The target is a bacterial pyridoxamine 5'-phosphate oxidase N-terminal domain-containing protein.

Target sequence: MSKYENAMKLMEERCGNGKEEVIALGTIALSLSAAGNPRPAVRMVCAYYEDGVFYVSTDAKKNKMLQIEKNNEVSVCGLDWYALQGTAENLGWVKDEKNAEIRSKFKKIFNWFDEVGDEDNPNSIVLRISLTEGTIIDNERKYGEYQYEVDFINKTAK

Starting minibinder sequence: MEEIKEEYRLLVRALKDFGLDKLARVFDAVLESNINDEEILQDDIAVLRKVVESELKKEEEEAK

Predicted starting complex, target first:
Amino acid sequence: MSKYENAMKLMEERCGNGKEEVIALGTIALSLSAAGNPRPAVRMVCAYYEDGVFYVSTDAKKNKMLQIEKNNEVSVCGLDWYALQGTAENLGWVKDEKNAEIRSKFKKIFNWFDEVGDEDNPNSIVLRISLTEGTIIDNERKYGEYQYEVDFINKTAK
Amino acid sequence: MEEIKEEYRLLVRALKDFGLDKLARVFDAVLESNINDEEILQDDIAVLRKVVESELKKEEEEAK
């Protein structure tokens, strides 16, 4: 069993298996800092995790979606045990036929979705965050390692 | 804006009361980082409400 396989097991055990996760989602802000530099923006979102991907129900007109449209590089952080990088994609209207499986997951996992997901609104969309790399921490050393530096694209870890 | 910040802080306190201290610390840091962004604060409040409601439902089930 590779370090990569063990890191993926940790992700599924801790944030997968049909659980709602609250994550910090980092994006690139549209405006520059006071010093004239690009800068991050961060907010919390509800998501579910599956196989190297976080899925989010959100509104296409939110600032984060405008930011992602301009620059799709994002970061996600789950408390004190992972800090990951990824790319974000707006998959379109949540009721689009191509999103039916994800919509079913939203209904099952998010107990608020039927009431506040606003799914009949064309601006209610699926945001897909495909992880690319990052750090996973395991204080318990379940698979013998404390820390994993993961490359999700090449499927390696060290 | 003061009403939004007050609700935010009350919900964070509720997280602490449920023993979710680490998550509460993250929301406190996010509040300070976004203190002037009403949309982000409202989005965070929506998430906080969902978490608190989920914890209340868990307590009701455990009491049975």
């Amino acid at each position: 069993m590779s370090k990569y396989e063990n890191a993926m097991k940790l992700m599924e055990e801790r944030c997968g298996n049909g659980k709602e996760e609250v994550i910090a989602l980092g994006t690139i802000a549209l405006s520059l800092s006071a010093a004239g530099n690009p800068r991050p923006a961060v907010r919390m979102v509800c998501a579910y995790y599956e196989d190297g991907v976080f899925y989010v129900s959100t509104d296409a007109k939110k600032n984060k979606m405008l930011q992602i449209e301009k620059n799709n590089e994002v970061s996600v952080c789950g408390l004190d045990w992972y800090a990951l990088q990824g790319t974000a994609e707006n998959l379109g209207w949540v009721k689009d036929e191509k999103n039916a499986e994800i919509r079913s997951k939203f209904k099952k996992i998010f107990n608020w979705f039927d009431e506040v997901g606003d799914e009949d609104n064309p601006n209610s969309i699926v945001l897909r965050i495909s992880l690319t790399e990052g750090t996973i921490i395991d204080n318990e050393r379940k698979y013998g390692e404390y820390q994993y530096e993961v490359d999700f694209i090449n499927k390696t870890a060290k | 804006m003061e009403e939004i910040k007050e609700e935010y802080r009350l919900l964070v306190r509720a997280l602490k009361d449920f023993g979710l201290d680490k998550l509460a610390r993250v929301f406190d840091a996010v509040l300070e980082s976004n203190i002037n962004d009403e949309e982000i604060l409202q989005d965070d409040i929506a998430v906080l409400r969902k978490v608190v409601e989920s914890e209340l439902k868990k307590e009701e089930e455990e009491a049975k």

All structures and effects on binding described here come from computational prediction, not from experiments.

## Mutant 1: K50M

K50M, in the binder's third helix, ranks about level with the starting design. Methionine keeps lysine's long, flexible shape but removes its charge. Neither design has a reliable placement on the target, so no contacts can be compared. The starting design remains the current lead.

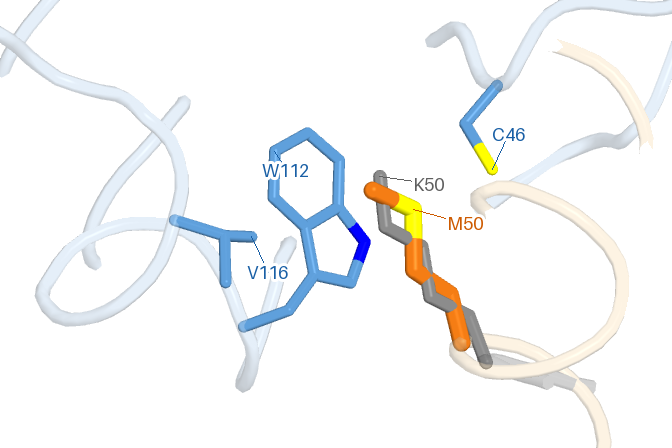
K50M near target Cys46, Trp112 and Val116, with the old side chain in gray, the new one in orange and target residues in blue. In every panel, a dashed line is a polar contact in that particular model; the discussion ignores those that don't recur across predictions.

## Mutant 2: F27W

F27W is a poorer predicted binder than the current lead and is dropped. It enlarges an aromatic side chain in the second helix. The added bulk may be hard to accommodate, but with both poses uncertain, no particular clash can be identified.

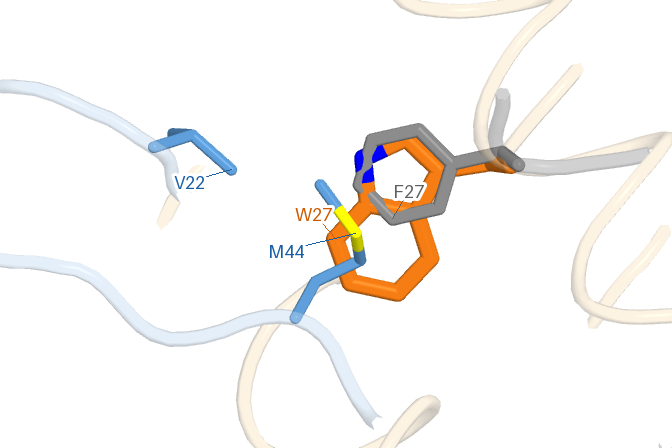
F27W with target Val22 and Met44.

## Mutant 3: D44M

D44M leaves the score essentially unchanged. A short acidic side chain in the third helix becomes a longer, nonpolar one, and the binder's position on the target stays unresolved. The current lead keeps Asp44.

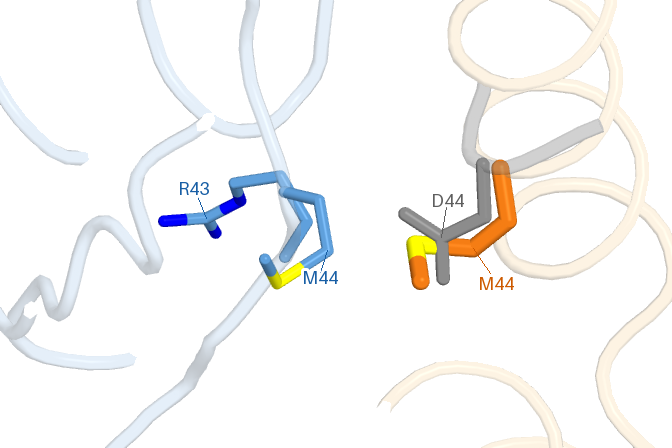
D44M with target Arg43 and Met44.

## Mutant 4: D43Q

D43Q ranks lower than the current lead and is not kept. Glutamine can still form hydrogen bonds from this third-helix position, but it lacks aspartate's negative charge. That loss may matter, although neither model offers dependable contacts to confirm it.

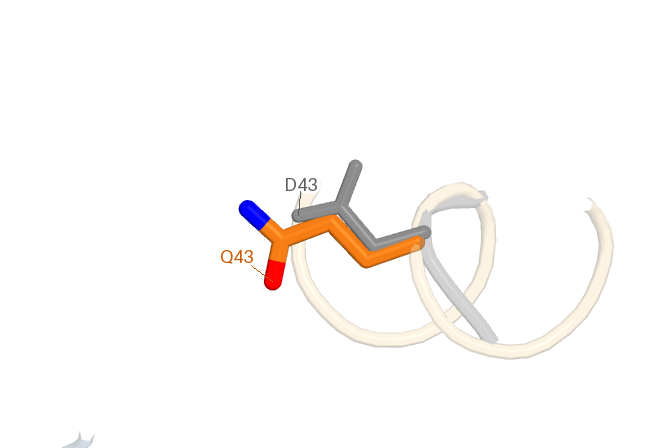
D43Q, with the old binder overlaid on the new pose and no target residue close enough to draw.

## Mutant 5: D43P

D43P is inferior by the score, so Asp43 stays. Like glutamine, proline removes the charge, and it also lacks the backbone NH that helps hold a helix together. Either could contribute, but the binder again has no trustworthy pose.

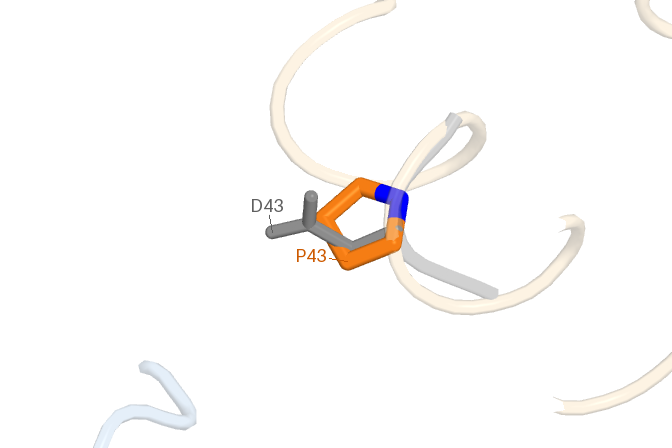
D43P, with the old binder superimposed on the new pose and no target residue within drawing range.

## Mutant 6: F27I

F27I is predicted to destabilize the complex and is discarded. Isoleucine is hydrophobic, but smaller than phenylalanine and branched near the backbone. Since tryptophan also ranks lower, this position may need a particular shape, though the uncertain poses cannot show why.

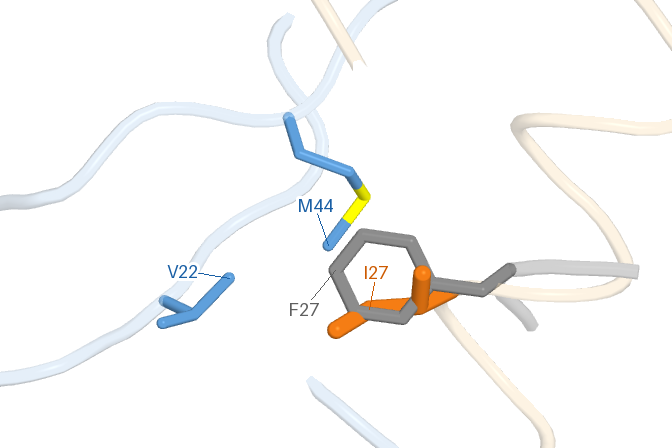
F27I beside target Val22 and Met44.

## Mutant 7: I4V

With I4V, the ranking hardly moves. The mutation trims a methyl group near the start of the first helix, and the binder still lacks a credible docking position. The starting design remains the current lead.

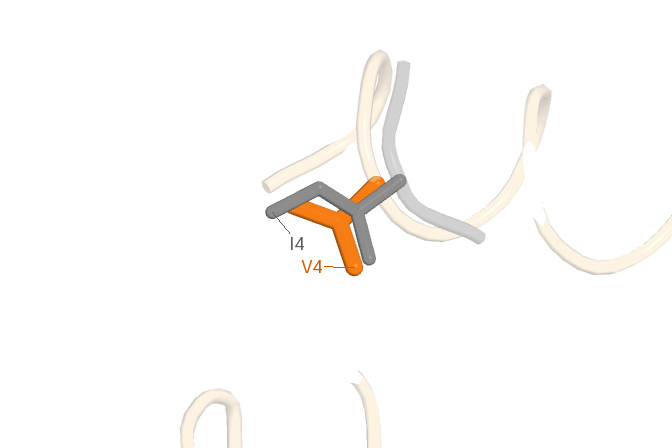
I4V, with no target residue near enough to be shown.

## Mutant 8: V47T

V47T is a far better predicted binder and becomes the current lead. Where the starting design has no settled pose, this mutant docks with confidence. Thr47, in the third helix, lies against Met44 and Val45 on a target strand and forms a hydrogen bond to the backbone of that Met44.

Threonine has nearly the shape of valine, with a hydroxyl in place of a methyl. It can therefore keep close nonpolar contact while satisfying an exposed backbone group. Because hydrogen bonds are directional, this one plausibly helps fix the helix in place.

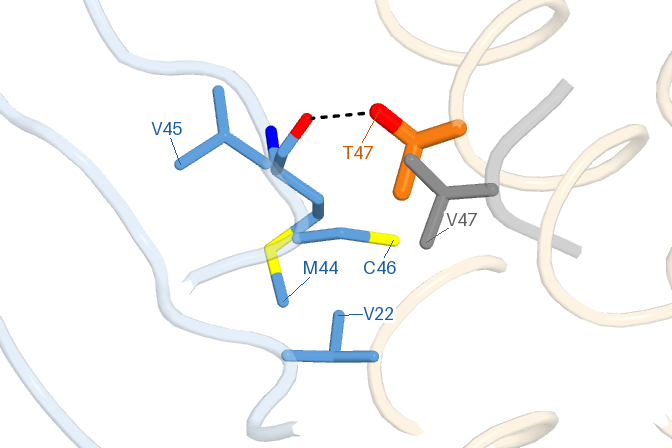
V47T with target Val22, Met44, Val45 and Cys46.

## Mutant 9: D43E

D43E ranks higher than the current lead. The binder's Asp43 forms salt bridges with target Lys62 and Lys64. Glu43 keeps the bridge to Lys64, exchanges Lys62 for target Arg43, and also rests against both of its partners. Elsewhere, binder Ser54 loses a hydrogen bond to target Asn111.

The extra methylene appears to give the acid better reach and packing in this basic patch. A need for negative charge would also fit the earlier glutamine and proline results. The current lead is now V47T/D43E.

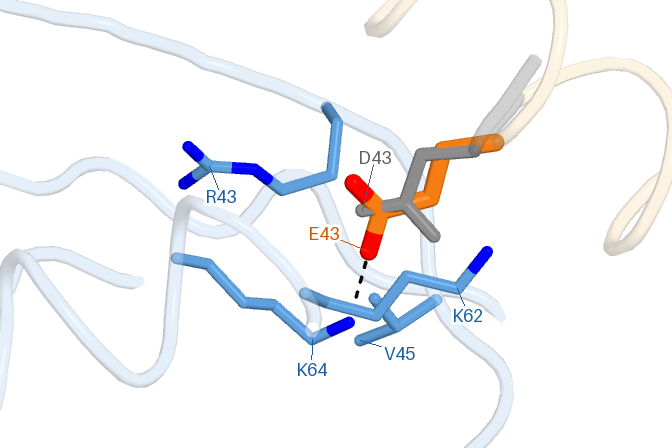
D43E among target Arg43, Val45, Lys62 and Lys64.

## Mutant 10: F27P

F27P is far inferior by the score and is set aside. In the current lead, binder Phe27 sits against target Val22 and Met44, whereas the proline mutant cannot be placed reliably. Removing the ring probably costs hydrophobic contact, and proline may also distort the second helix.

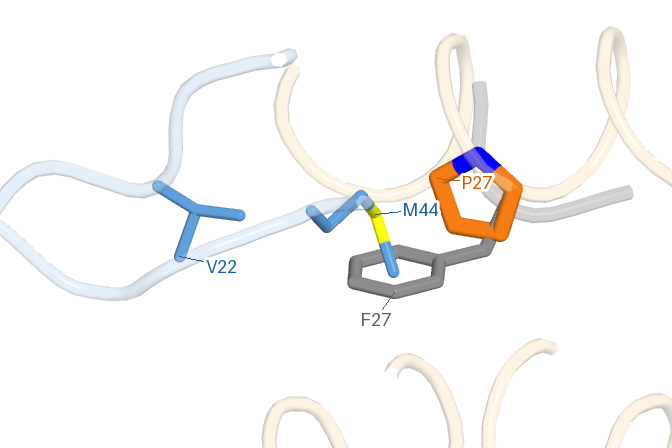
F27P next to target Val22 and Met44.

## Mutant 11: F27Y

F27Y ranks much lower than the current lead, which keeps Phe27. Tyrosine retains the ring that meets target Val22 and Met44 and adds only a hydroxyl, yet the pose becomes uncertain. The site may lack room for that group or a partner to hydrogen-bond with it.

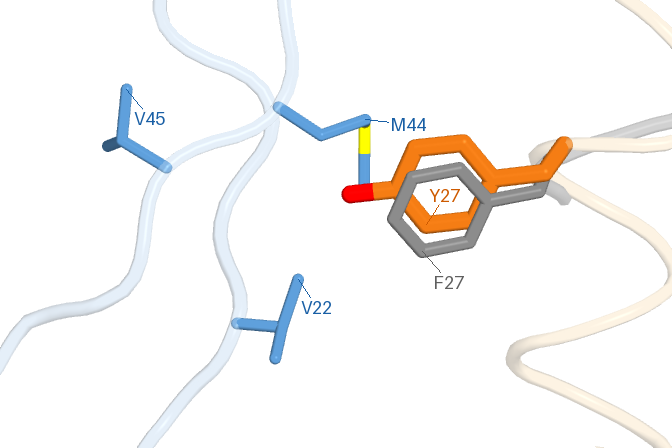
F27Y overlaid on the earlier design's pose, with target Val22, Met44 and Val45.

## Mutant 12: F27W

F27W, this time added to V47T/D43E, is predicted to destabilize the complex greatly and is not carried forward. The well-defined pose, with binder Phe27 against target Val22 and Met44, is lost. Tryptophan, tyrosine, isoleucine and proline all rank below phenylalanine, which suggests a close fit to a flat, nonpolar ring of that size, whether for the interface or for the binder's own fold.

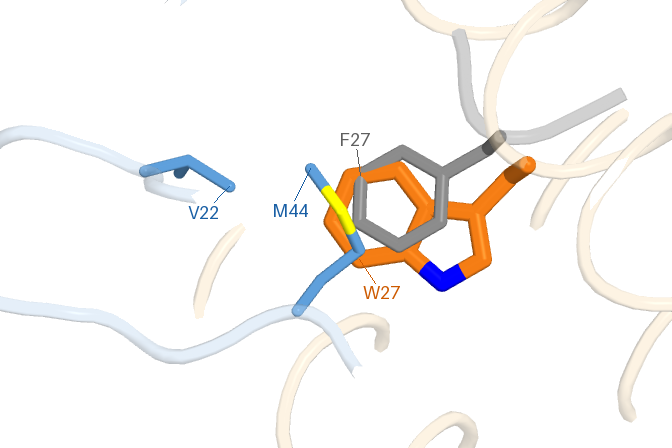
F27W in the V47T/D43E background, with target Val22 and Met44.

## Mutant 13: E53I

E53I is predicted to stabilize the complex. Glu53, late in the binder's third helix, touches target Trp112 but brings its negative charge close to target Glu115. Ile53 keeps the tryptophan contact without the like-charge pairing, and binder Lys22 gains a salt bridge to target Asp80.

Relief of repulsion is a likely reason for the gain, and a hydrocarbon side chain also suits the indole surface. This mutant cannot separate those effects from the new salt bridge. V47T/D43E/E53I becomes the current lead.

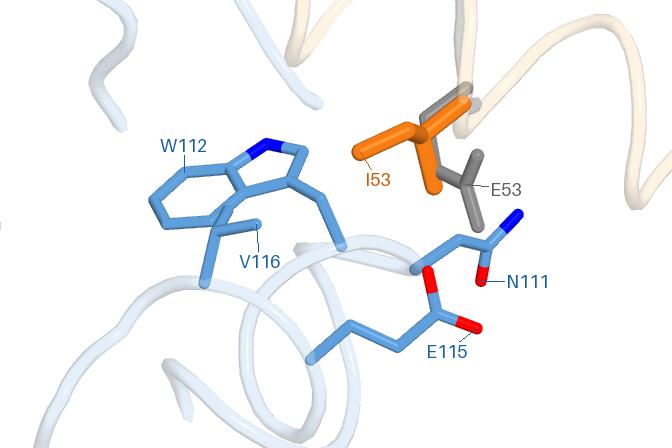
E53I with target Asn111, Trp112, Glu115 and Val116.

## Mutant 14: T47V

T47V, which restores the original residue, is a poorer predicted binder. Valine still contacts target Met44 and Val45 and adds Cys46, but it cannot make threonine's hydrogen bond to the Met44 backbone. Binder Glu43 also loses its packing and salt bridge with target Arg43, while binder Glu39 gains a hydrogen bond to target Asn63.

The extra nonpolar contact apparently does not replace the hydroxyl. The penalty is smaller than the original gain from V47T, perhaps because the later mutations help support the pose. Thr47 is retained.

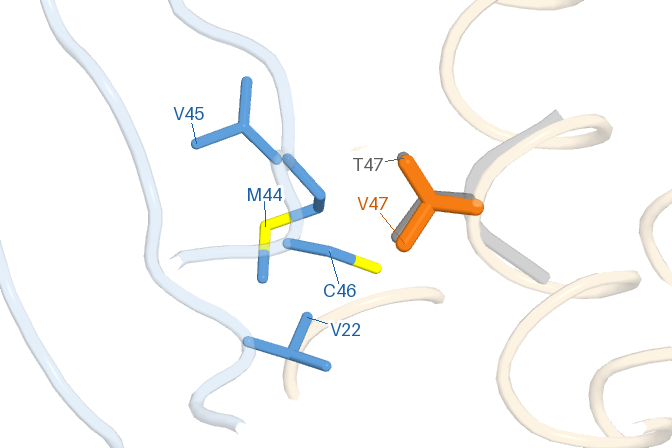
T47V against target Val22, Met44, Val45 and Cys46.

## Mutant 15: E39D

E39D is comparable to the current lead by the score. Binder Glu39, early in the third helix, touches target Asn63 and hydrogen-bonds to its backbone. The shorter aspartate also touches Asn63 and bonds to the residue itself instead of its backbone. Either acid seems able to serve this loop, and Glu39 stays.

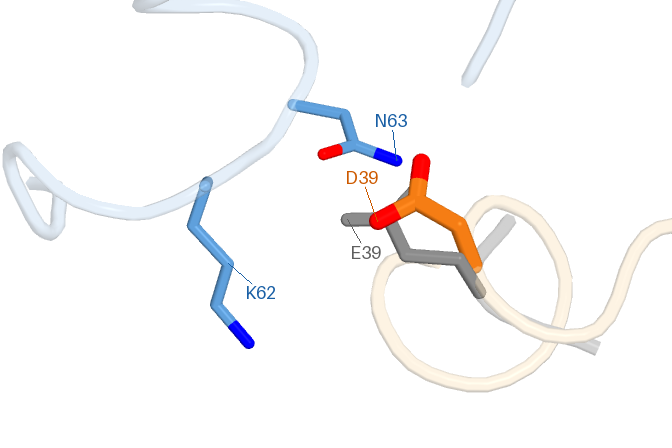
E39D near target Lys62 and Asn63.

## Mutant 16: T47A

T47A ranks far below the current lead and is dropped. Alanine still touches target Met44 but loses both the backbone hydrogen bond and the contact with target Val45. Binder Glu43 stops packing against target Lys64. It gains hydrogen bonds to the backbone of target Asn63 and Lys64, and binder Glu39 gains one to Asn63, but these do not compensate.

Valine lacks the hydroxyl, whereas alanine lacks both the hydroxyl and the branched shape and fares worse. Together they suggest that Thr47 contributes through hydrogen bonding and packing alike.

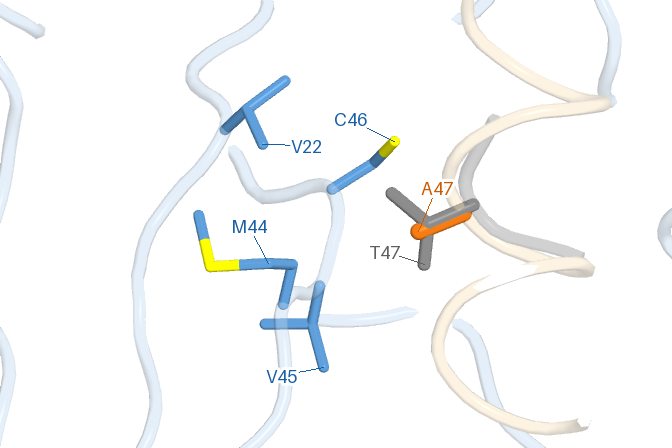
T47A with target Val22, Met44, Val45 and Cys46.

## Mutant 17: V51M

V51M is inferior by the score. Val51, in the binder's third helix, only grazes target Val22, and methionine makes fuller contact with it. Binder Glu39 also gains a hydrogen bond to target Asn63. However, binder Leu23 loses contact with target Leu79, and binder Ser54 loses its hydrogen bond to target Glu20. The longer side chain may push neighboring parts of the binder out of position. The current lead keeps Val51.

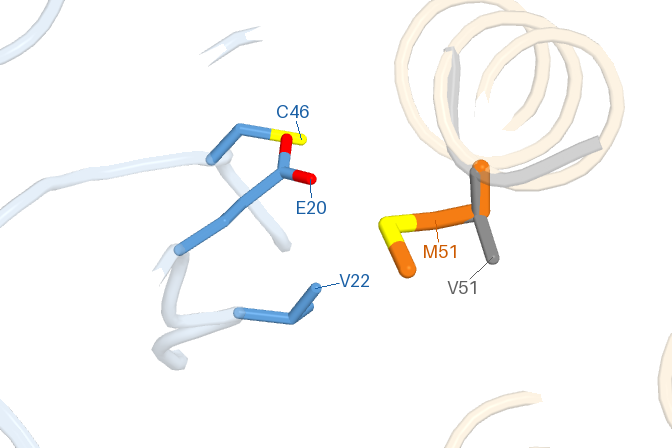
V51M with target Glu20, Val22 and Cys46.

## Mutant 18: I40Q

I40Q is a poorer predicted binder and is not kept. Ile40, in the binder's third helix, makes only glancing contact with target Val42 and Arg43. Glutamine lies against that arginine and hydrogen-bonds to it, while binder Glu43 loses its packing there and touches target Lys62. Binder Glu39 gains a hydrogen bond to target Asn63. Glutamine may compete with Glu43 for the arginine, although these contact changes do not clearly explain the lower rank.

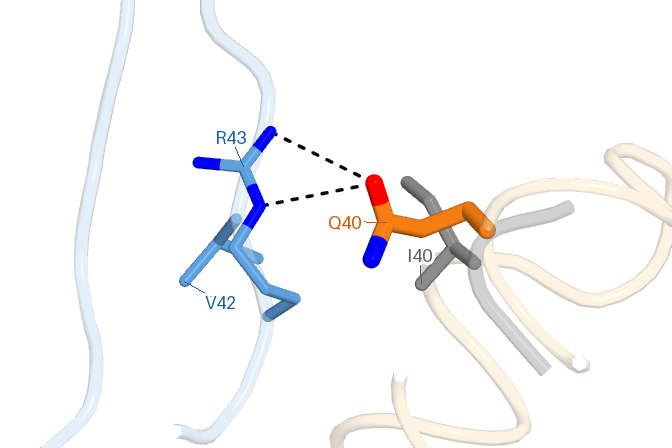
I40Q beside target Val42 and Arg43.

## Final design and target preferences

The best design is V47T/D43E/E53I, which ranks far higher than the starting design and has a confidently predicted interface.

Final sequence: MEEIKEEYRLLVRALKDFGLDKLARVFDAVLESNINDEEILQEDIATLRKVVISELKKEEEEAK

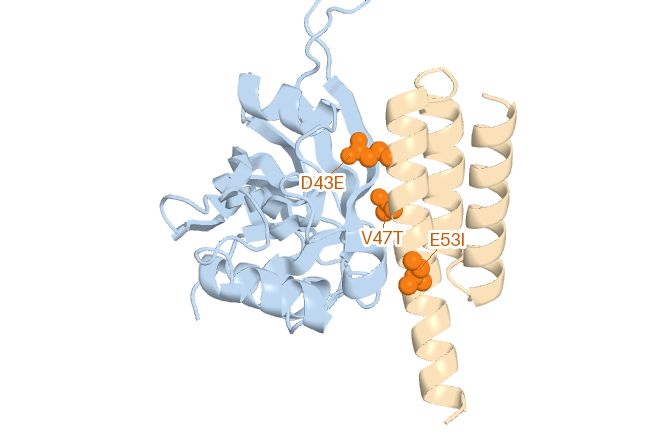
The final complex, with the target in pale blue, the binder in pale orange and the side chains that differ from the start as orange spheres.

The predictions favor a binder whose second and third helices meet around target Met44. On the second helix, binder Leu23, Val26, Phe27 and Val30 cover the nonpolar surface formed by target Val22, Met44 and Leu79, with binder Lys22 pairing with target Asp80 at the edge. Phenylalanine is preferred at position 27 over every replacement tried.

On the third helix, binder position 47 favors threonine, which combines compact packing with a hydrogen bond to the target's Met44 backbone. Binder Asp44 bonds to the same residue's backbone. Position 43 favors an acid long enough to engage target Arg43 and Lys64, while position 39 accepts either acid beside target Asn63. Position 53 favors an uncharged, hydrophobic side chain against target Trp112. Around it, binder Lys50 contacts target Cys46, Trp112 and Val116, Ser54 bonds to target Glu20, and Lys57 engages target Asn111 and Glu115. These supporting contacts are not tested by mutation in the docked designs.

The predictions disfavor proline at binder positions 27 and 43, loss of the hydroxyl at 47, and an acid at 53 next to target Glu115. They also disfavor methionine at 51 and glutamine at 40, each of which gains local contact while established contacts nearby are lost.